An antibody Fv against an HPt domain protein

We begin with an antibody Fv that lies across a mostly helical surface of its target, an HPt domain-containing protein from Acidobacteriota. All the structures and binding effects we will discuss come from computation, not from measurement.

The target sequence is: MAGLLPVLDPRPLQDLLDMGAEPGLVQELIGLLKEDVPPRILTLEKALGAADEGLSVQEAHQLKGATANLGLQRFADLAGRIEEGAREGRWEEARELVEALPAAYSEALAALLAAFPES

The starting design is: VH: EVQLVQSGAEVKKPGASVKVSCKASGYTFTHYTMHWVRQAPGQGLEWIGGIFLRRVSGYYRRKFQGRVTMTADTSTSTVYMELSSLRSEDTAVYYCARGLDVSQGPKRYVDYWGQGTLVTVSS VL: DVQVTQSPSSLSASVGDRVTITCRSSQSISPYDDSYTFSWYLHKPGKAPQLLIYDDSFRASGVPDRFSGSGSGTDFTLTISSLQPEDFATYYCLQIYLLLLTFGQGTKVEIK

A model of the two together, with the target as the first chain:
């Protein structure tokens, strides 16, 4: 199922541009993602290592929401599966999944920059 | 405490313009978006557009493109909405409403609203 | 352009009744598309709208637990488990799609 998801659905950001937003707005949203996602992955990794359900669920949920908003469907699906695993106490599964997040983020960011390049 | 305080009621003639202000306090102004929503008599809520305040960039529902401009003064934490070429059907209460910065995860809602500004367009 | 259809447009109810209001989005969705969410608002004449439910199912701070939101895909529901005198108002759902907003047309809940 996850293999059917695009890395990026460009519609959320493209629809915003079609509504008259300047291209700089899209670049600012990408910049905010770059500030938020990498440190949140690190916090999530530590929380999962400690089997901290509250923090693990919170951080995974935040990653899912932030990336889903921008159309990053593949990353958001992975974050959602980590959230579910943590919520249900499936720690080993969640720890394996989080190891894939850095690569999934790099793929997502590359797709965003290709679709919405800086001028 | 978050507050959004709007300018007072306006009476305008068709073809004129109106500029409504919304002064924000109690939070970090540039970390949020501001939306404008109106309600004509007997009608539901209608989104006009929004403004992204980290860059002061407006974006507008297609129906209003070409007639609406949203601007901000970050030094006074104030957003403005200007609607031009007014028609009688633009008579409505206009609300500003704070939207959360979507890059902050699952916080995808509009939480605080101004008190509303009545704009009456009549000949 | 996205349409959000809210039903019913009005209803009459008594204090203590269970009330259900639905919204449907015309937005095209795959089962795994989470790019938008729904919020629910209460609106009384002369007052600003009040947020009740955000991110499909989360209650806003201070909102009583008699209010609940549910749904998935294109269909979303607000439920009031036991209607109170202060709950007679017009209710709106709102679809949020990144920075873009689409309201349902509203549901007026009136005292029977």
């Amino acid at each position: 199922m996850a293999g059917l998801l695009p890395v990026l659905d460009p519609r959320p950001l493209q629809d915003l541009l079609d509504m008259g937003a300047e291209p700089g707005l899209v670049q600012e949203l990408i910049g905010l993602l770059k500030e938020d996602v990498p440190p949140r992955i690190l916090t999530l990794e530590k929380a999962l290592g400690a089997a901290d359900e509250g923090l693990s669920v919170q951080e995974a949920h935040q990653l899912k929401g932030a990336t889903a908003n921008l159309g990053l469907q593949r990353f958001a699906d992975l974050a959602g599966r980590i959230e579910e695993g943590a919520r249900e106490g499936r720690w080993e599964e969640a720890r394996e999944l989080v190891e894939a997040l850095p690569a999934a983020y790099s793929e997502a960011l590359a797709a965003l920059l290709a679709a919405f390049p800086e001028s | 405490e978050v507050q959004l305080v709007q300018s007072g009621a306006e009476v305008k003639k068709p073809g004129a313009s109106v500029k409504v202000s919304c002064k924000a306090s109690g939070y970090t102004f540039t970390h949020y978006t501001m939306h404008w929503v109106r309600q004509a008599p007997g009608q539901g809520l209608e989104w006009i557009g929004g403004i992204f305040l980290r860059r002061v960039s407006g974006y507008y529902r297609r129906k209003f493109q070409g007639r609406v401009t949203m601007t901000a003064d970050t030094s006074t934490s104030t957003v403005y909405m200007e609607l031009s070429s007014l028609r009688s059907e633009d008579t409505a209460v206009y609300y500003c409403a704070r939207g959360l910065d979507v890059s902050q995860g699952p916080k995808r809602y509009v939480d605080y609203w101004g008190q509303g500004t009545l704009v009456t367009v009549s000949s | 352009d996205v349409q959000v259809t809210q039903s019913p447009s009005s209803l009459s109810a008594s204090v203590g009744d269970r009330v259900t209001i639905t919204c449907r989005s015309s937005q095209s969705i795959s089962p795994y598309d989470d790019s938008y969410t729904f919020s629910w608002y209460l609106h009384k004449p002369g007052k600003a709208p009040q947020l009740l439910i955000y991110d499909d199912s989360f209650r806003a701070s201070g909102v009583p637990d008699r209010f609940s939101g549910s749904g998935s895909g294109t269909d979303f529901t607000l439920t009031i488990s036991s209607l109170q005198p202060e709950d007679f108002a017009t209710y709106y759902c709102l679809q949020i799609y990144l920075l873009l907003l689409t309201f349902g047309q509203g549901t007026k809940v009136e005292i029977k």

Binder residues carry HC for the heavy chain or LC for the light chain, and unlabelled residues belong to the target. Numbering runs sequentially along each chain rather than following an antibody scheme.

In CDR-H2, HC Phe52 rests on the target's Leu25, Glu28 and Leu29. In CDR-L3, LC Leu98, LC Leu99 and LC Leu100 cover a largely nonpolar patch that includes Leu16, Met19 and Leu70. CDR-H3 reaches Asn69 through HC Arg108. This design is our first reference, meaning the best so far, on which each round builds and against which it is judged.

Round one is LC Tyr97Trp. The tyrosine lies against Pro12 and Asp15 and hydrogen-bonds to the aspartate. The mutation is predicted to be tolerated, with no real gain, so the reference stays. Tryptophan gives up Asp15 and leans on Arg11 and Pro12, while LC Asp33 gains a hydrogen bond to Gln73. These changes may roughly cancel.

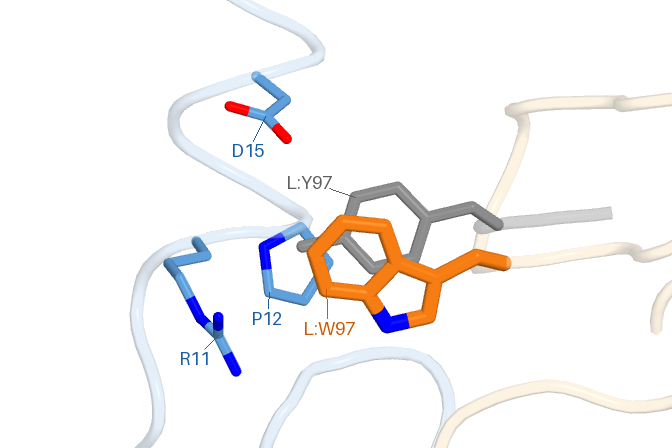
LC Tyr97Trp, with the old side chain in gray, the new one in orange, and target Arg11, Pro12 and Asp15 in blue. These views use one predicted model apiece and draw its polar contacts as dashes; some don't hold up in repeat predictions, and the text doesn't count them.

Round two combines HC Arg108Lys, LC Ser35Gly and LC Leu98Ile. The arginine hydrogen-bonds to Asn69, the serine grazes Pro12 and Ala68, and the leucine nestles among Pro12, Leu13, Leu16, Asn69 and Leu70. This variant ranks lower and is dropped. Lysine only brushes Asn69, glycine makes little contact, and isoleucine loses Leu13 and Leu70. Branching nearer the backbone may fit this patch less well, but we cannot separate the three effects.

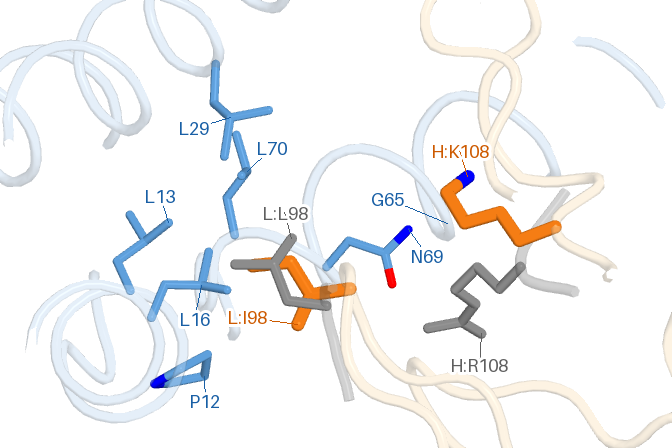
LC Leu98Ile and HC Arg108Lys, with target residues including Leu13, Leu16, Asn69 and Leu70.

Round three makes LC Asp33Asn in CDR-L1, where the aspartate just reaches Arg11 and Gln73. It is predicted to diminish binding. Asparagine settles on Pro12 and the whole pose shifts, with HC Phe52 leaving Leu29 and the CDR-H2 arginines pairing with Glu35 and Asp36. The negative charge near Arg11 may help position the antibody, and it stays.

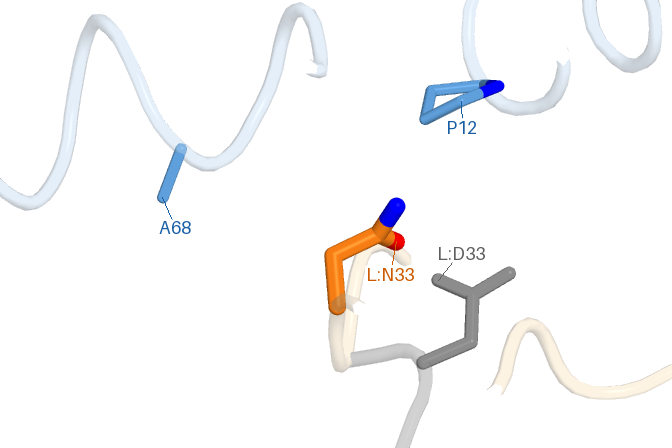
LC Asp33Asn near target Pro12 and Ala68, with the old binder laid onto the new pose.

In round four, HC Arg55Leu replaces a CDR-H2 side chain that rests on Gly24. The variant ranks about level with the reference and is not kept. Leucine touches Leu25 and Glu28 as well as Gly24, so broader contact alone does not guarantee a better prediction.

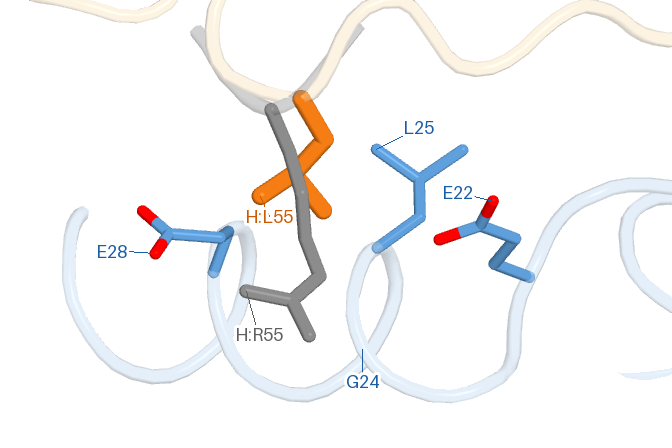
HC Arg55Leu beside target Glu22, Gly24, Leu25 and Glu28.

Round five tries LC Asp34Leu, at a CDR-L1 residue that skims Lys64 and Ala68. It is predicted to be tolerated, leaving the reference unchanged. Leucine finds Ala76, perhaps too small a nonpolar contact to matter.

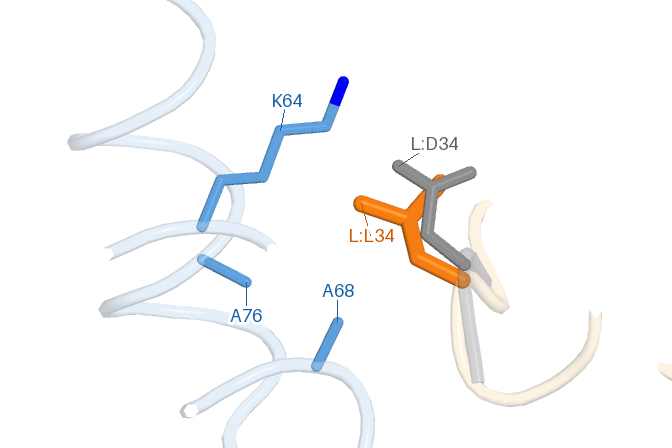
LC Asp34Leu with target Lys64, Ala68 and Ala76.

Round six pairs HC Tyr59Phe with HC Pro106Phe. The tyrosine, in CDR-H2, lies on Leu16, Met19 and Ala21, while the proline, in CDR-H3, only grazes Gly65. Together they are predicted to boost binding, and this becomes the reference. HC Phe106 sits among Leu29, Leu32, Leu33, Ala66 and Leu70. HC Phe59 retains just Leu16, and HC Arg54 loses its packing against Glu28. Burying an aromatic ring in that hydrophobic cluster is the likeliest explanation, although neither mutation is tested alone.

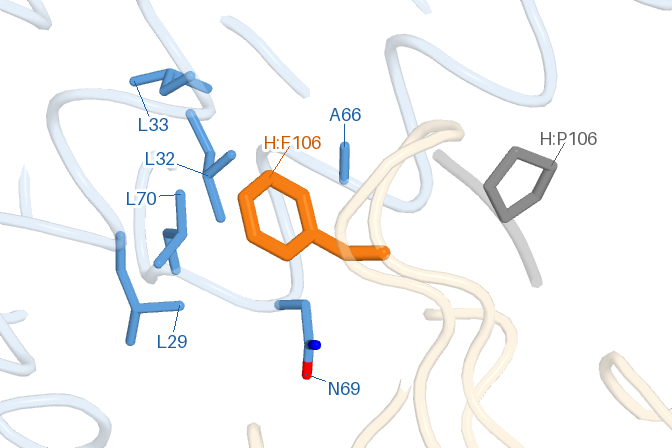
HC Pro106Phe among target Leu29, Leu32, Leu33, Ala66, Asn69 and Leu70, with the old binder laid onto the new pose.

Round seven is LC Asp34His. In the current reference, the aspartate has a backbone hydrogen bond with Lys64. The variant is a better predicted binder and takes over as the reference. Histidine itself only brushes Ala68, so its own contacts do not explain the result. Elsewhere, HC Phe59 picks up Ala21, HC Lys107 meets Gln62, and LC Asp33 meets Gln73. The benefit may be indirect, and simply removing the charge did not help with leucine in the earlier background.

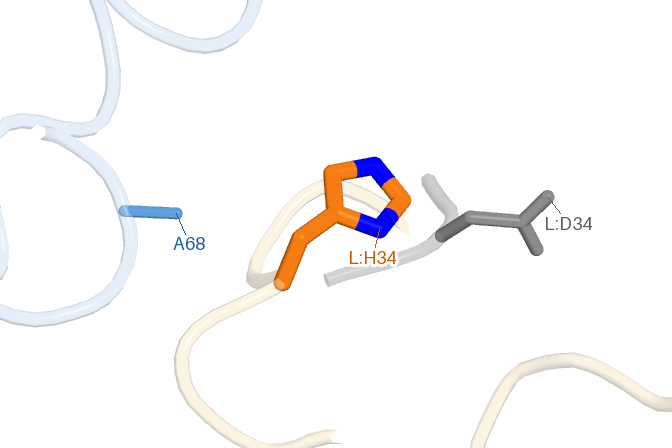
LC Asp34His near target Ala68, with the old binder laid onto the new pose.

Round eight makes LC Tyr97Arg, replacing the ring that lies on Pro12 and Asp15. This is predicted to be damaging and is discarded. Arginine keeps Pro12 but puts its positive charge close to Arg11. Farther off, HC Arg55 and HC Ser57 lose their bonds to Glu22. Repulsion and the missing ring could both contribute.

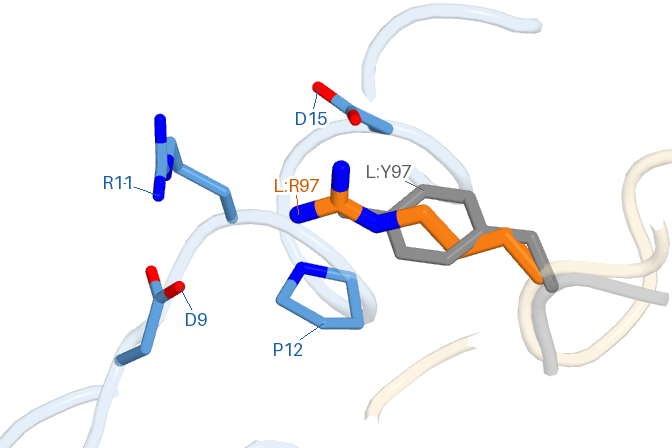
LC Tyr97Arg with target Asp9, Arg11, Pro12 and Asp15.

For round nine we move to CDR-H2 and HC Arg54Tyr. The arginine forms a salt bridge with Glu28 and lies along Leu32. The result ranks lower, so arginine stays. Tyrosine still touches Glu28 but cannot pair with its charge, and it leaves Leu32, while contacts with Leu25, Ala21 and Gln62 lapse elsewhere. This spot seems to suit a long side chain with a positive tip.

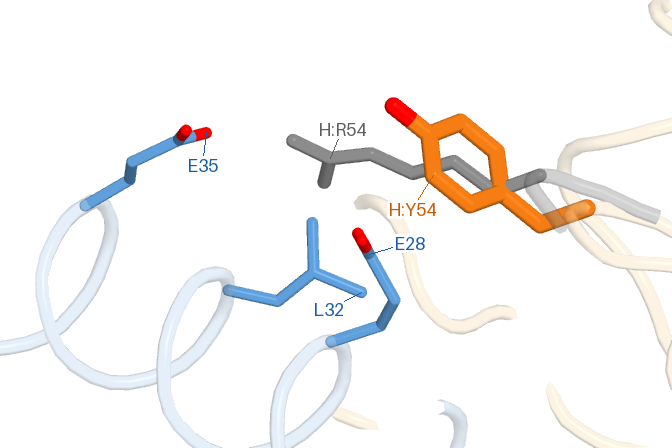
HC Arg54Tyr beside target Glu28, Leu32 and Glu35.

Round ten brings together HC Phe59Tyr, HC Phe106Leu and LC Tyr97Arg. Beforehand, HC Phe59 covers Leu16, Met19 and Ala21, HC Phe106 contacts Leu29, Leu32, Leu33 and Ala66, and LC Tyr97 rests on Pro12 and Asp15. We get a poorer predicted binder and keep none of them. The restored tyrosine makes only glancing contact. Leucine touches Leu32 and Leu70 and preserves a backbone hydrogen bond with Asn69, but misses the rest of the cluster. Arginine forms a salt bridge with Asp15 yet again sits near Arg11. Since that mutation ranks lower by itself, we cannot say what the other two cost.

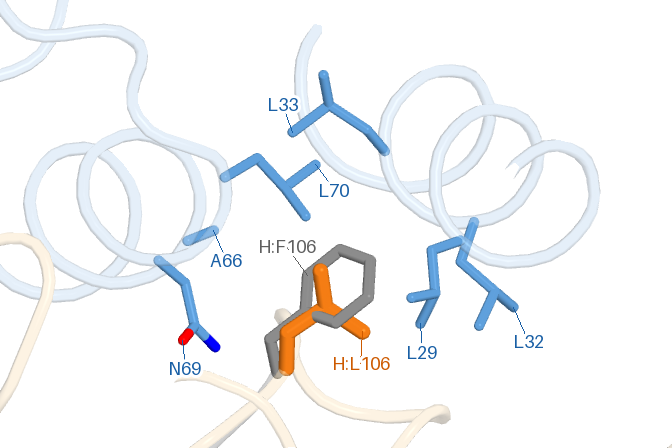
HC Phe106Leu among target Leu29, Leu32, Leu33, Ala66, Asn69 and Leu70.

Round eleven tests LC Tyr97Lys at the same site over Pro12 and Asp15. It is predicted to diminish binding, and the reference holds. Lysine keeps Pro12 and makes a salt bridge with Asp15, but LC Leu100 loses Asp15, and contacts with Ala21 and Gln73 also go. With tryptophan tolerated and both basic residues ranking lower, an aromatic surface seems more useful here than a charge pair.

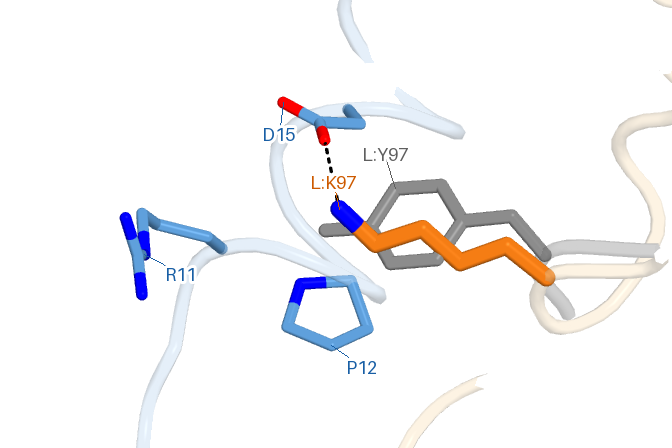
LC Tyr97Lys with target Arg11, Pro12 and Asp15.

Round twelve is HC Arg108Gln, where the arginine lies against Asn69 and hydrogen-bonds to it. The ranking hardly moves, and the mutation is not carried forward. Glutamine has no lasting contact with the target. HC Phe106 gains Leu70, while CDR-H2 loses some packing. The arginine's hydrogen bond appears dispensable in this background, which cautions us against blaming its loss for round two.

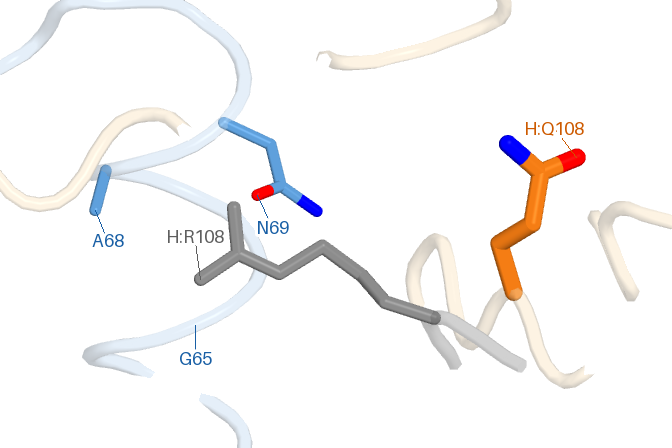
HC Arg108Gln near target Gly65, Ala68 and Asn69.

Round thirteen combines HC Ser57Gln, HC Tyr109Lys and LC Phe58Tyr. The serine touches Leu25 and hydrogen-bonds to the backbone of Glu22, HC Tyr109 has no persistent target contact, and the phenylalanine, in CDR-L2, rests on His61. The set is predicted to be advantageous and becomes the reference. LC Tyr58 stays on His61 and adds hydrogen bonds to His61, Glu83 and Arg87. HC Gln57 lies against Glu22 and Leu25, while HC Lys109 finds no steady partner. HC Phe106 gains Leu70 and LC His34 gains Lys64, though HC Phe59 loses its packing. Giving the ring a hydroxyl among polar neighbours is a plausible source of the gain, but the credit belongs to the set.

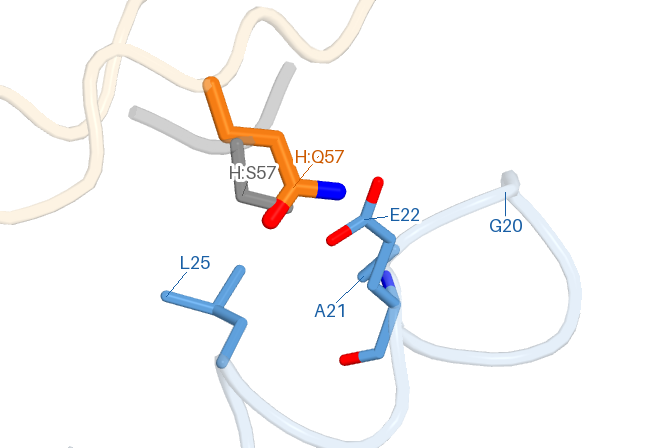
HC Ser57Gln beside target Gly20, Ala21, Glu22 and Leu25.

Round fourteen makes HC Arg55Tyr. The arginine now has a salt bridge with Glu22 and lies across Gly24, Leu25 and Glu28. The swap is predicted to be tolerated, without displacing the reference. Tyrosine covers the same residues and hydrogen-bonds to Glu22, and HC Arg54 gains a salt bridge with Glu35. Taken with round four, this suggests a permissive position.

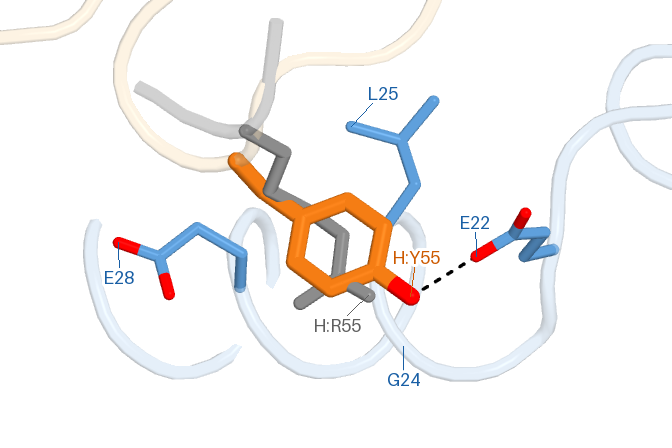
HC Arg55Tyr with target Glu22, Gly24, Leu25 and Glu28.

The best design overall is therefore the one from round thirteen, a far better predicted binder than the start, with a confidently modelled interface. It carries HC Ser57Gln, HC Tyr59Phe, HC Pro106Phe, HC Tyr109Lys, LC Asp34His and LC Phe58Tyr.

Its sequence is: VH: EVQLVQSGAEVKKPGASVKVSCKASGYTFTHYTMHWVRQAPGQGLEWIGGIFLRRVQGFYRRKFQGRVTMTADTSTSTVYMELSSLRSEDTAVYYCARGLDVSQGFKRKVDYWGQGTLVTVSS VL: DVQVTQSPSSLSASVGDRVTITCRSSQSISPYDHSYTFSWYLHKPGKAPQLLIYDDSYRASGVPDRFSGSGSGTDFTLTISSLQPEDFATYYCLQIYLLLLTFGQGTKVEIK

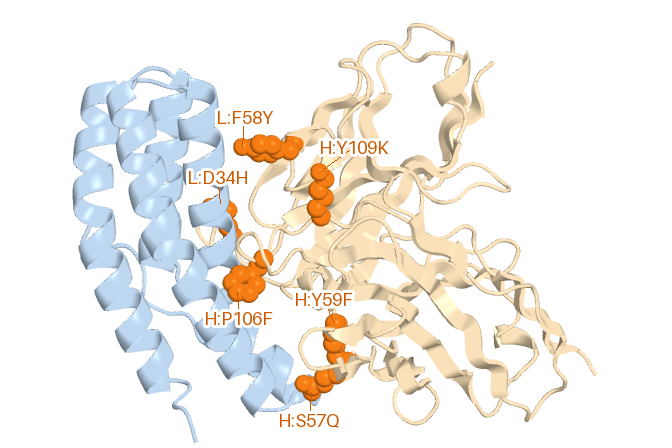
The whole final complex, with the target in pale blue, the binder in pale orange, and side chains that differ from the start as orange spheres.

So what does this target want? The predictions favor hydrophobic cover for its leucine-rich surface: HC Phe106 in the cluster around Leu29, Leu33 and Leu70, HC Phe52 on Leu25 and Leu29, and the CDR-L3 leucines on Leu16, Met19 and Leu70. Around that core, they favor HC Arg54 paired with Glu28, LC Asp33 near Arg11, an aromatic ring at LC 97 over Pro12, and histidine at LC 34. Tyrosine at LC 58 appears to suit His61, Glu83 and Arg87, though, like HC Phe106, it is only tested alongside other mutations. HC 55 and HC 108 leave some freedom. The predictions argue against a positive charge at LC 97, neutralizing LC Asp33, and trading the HC Arg54 salt bridge for an aromatic contact.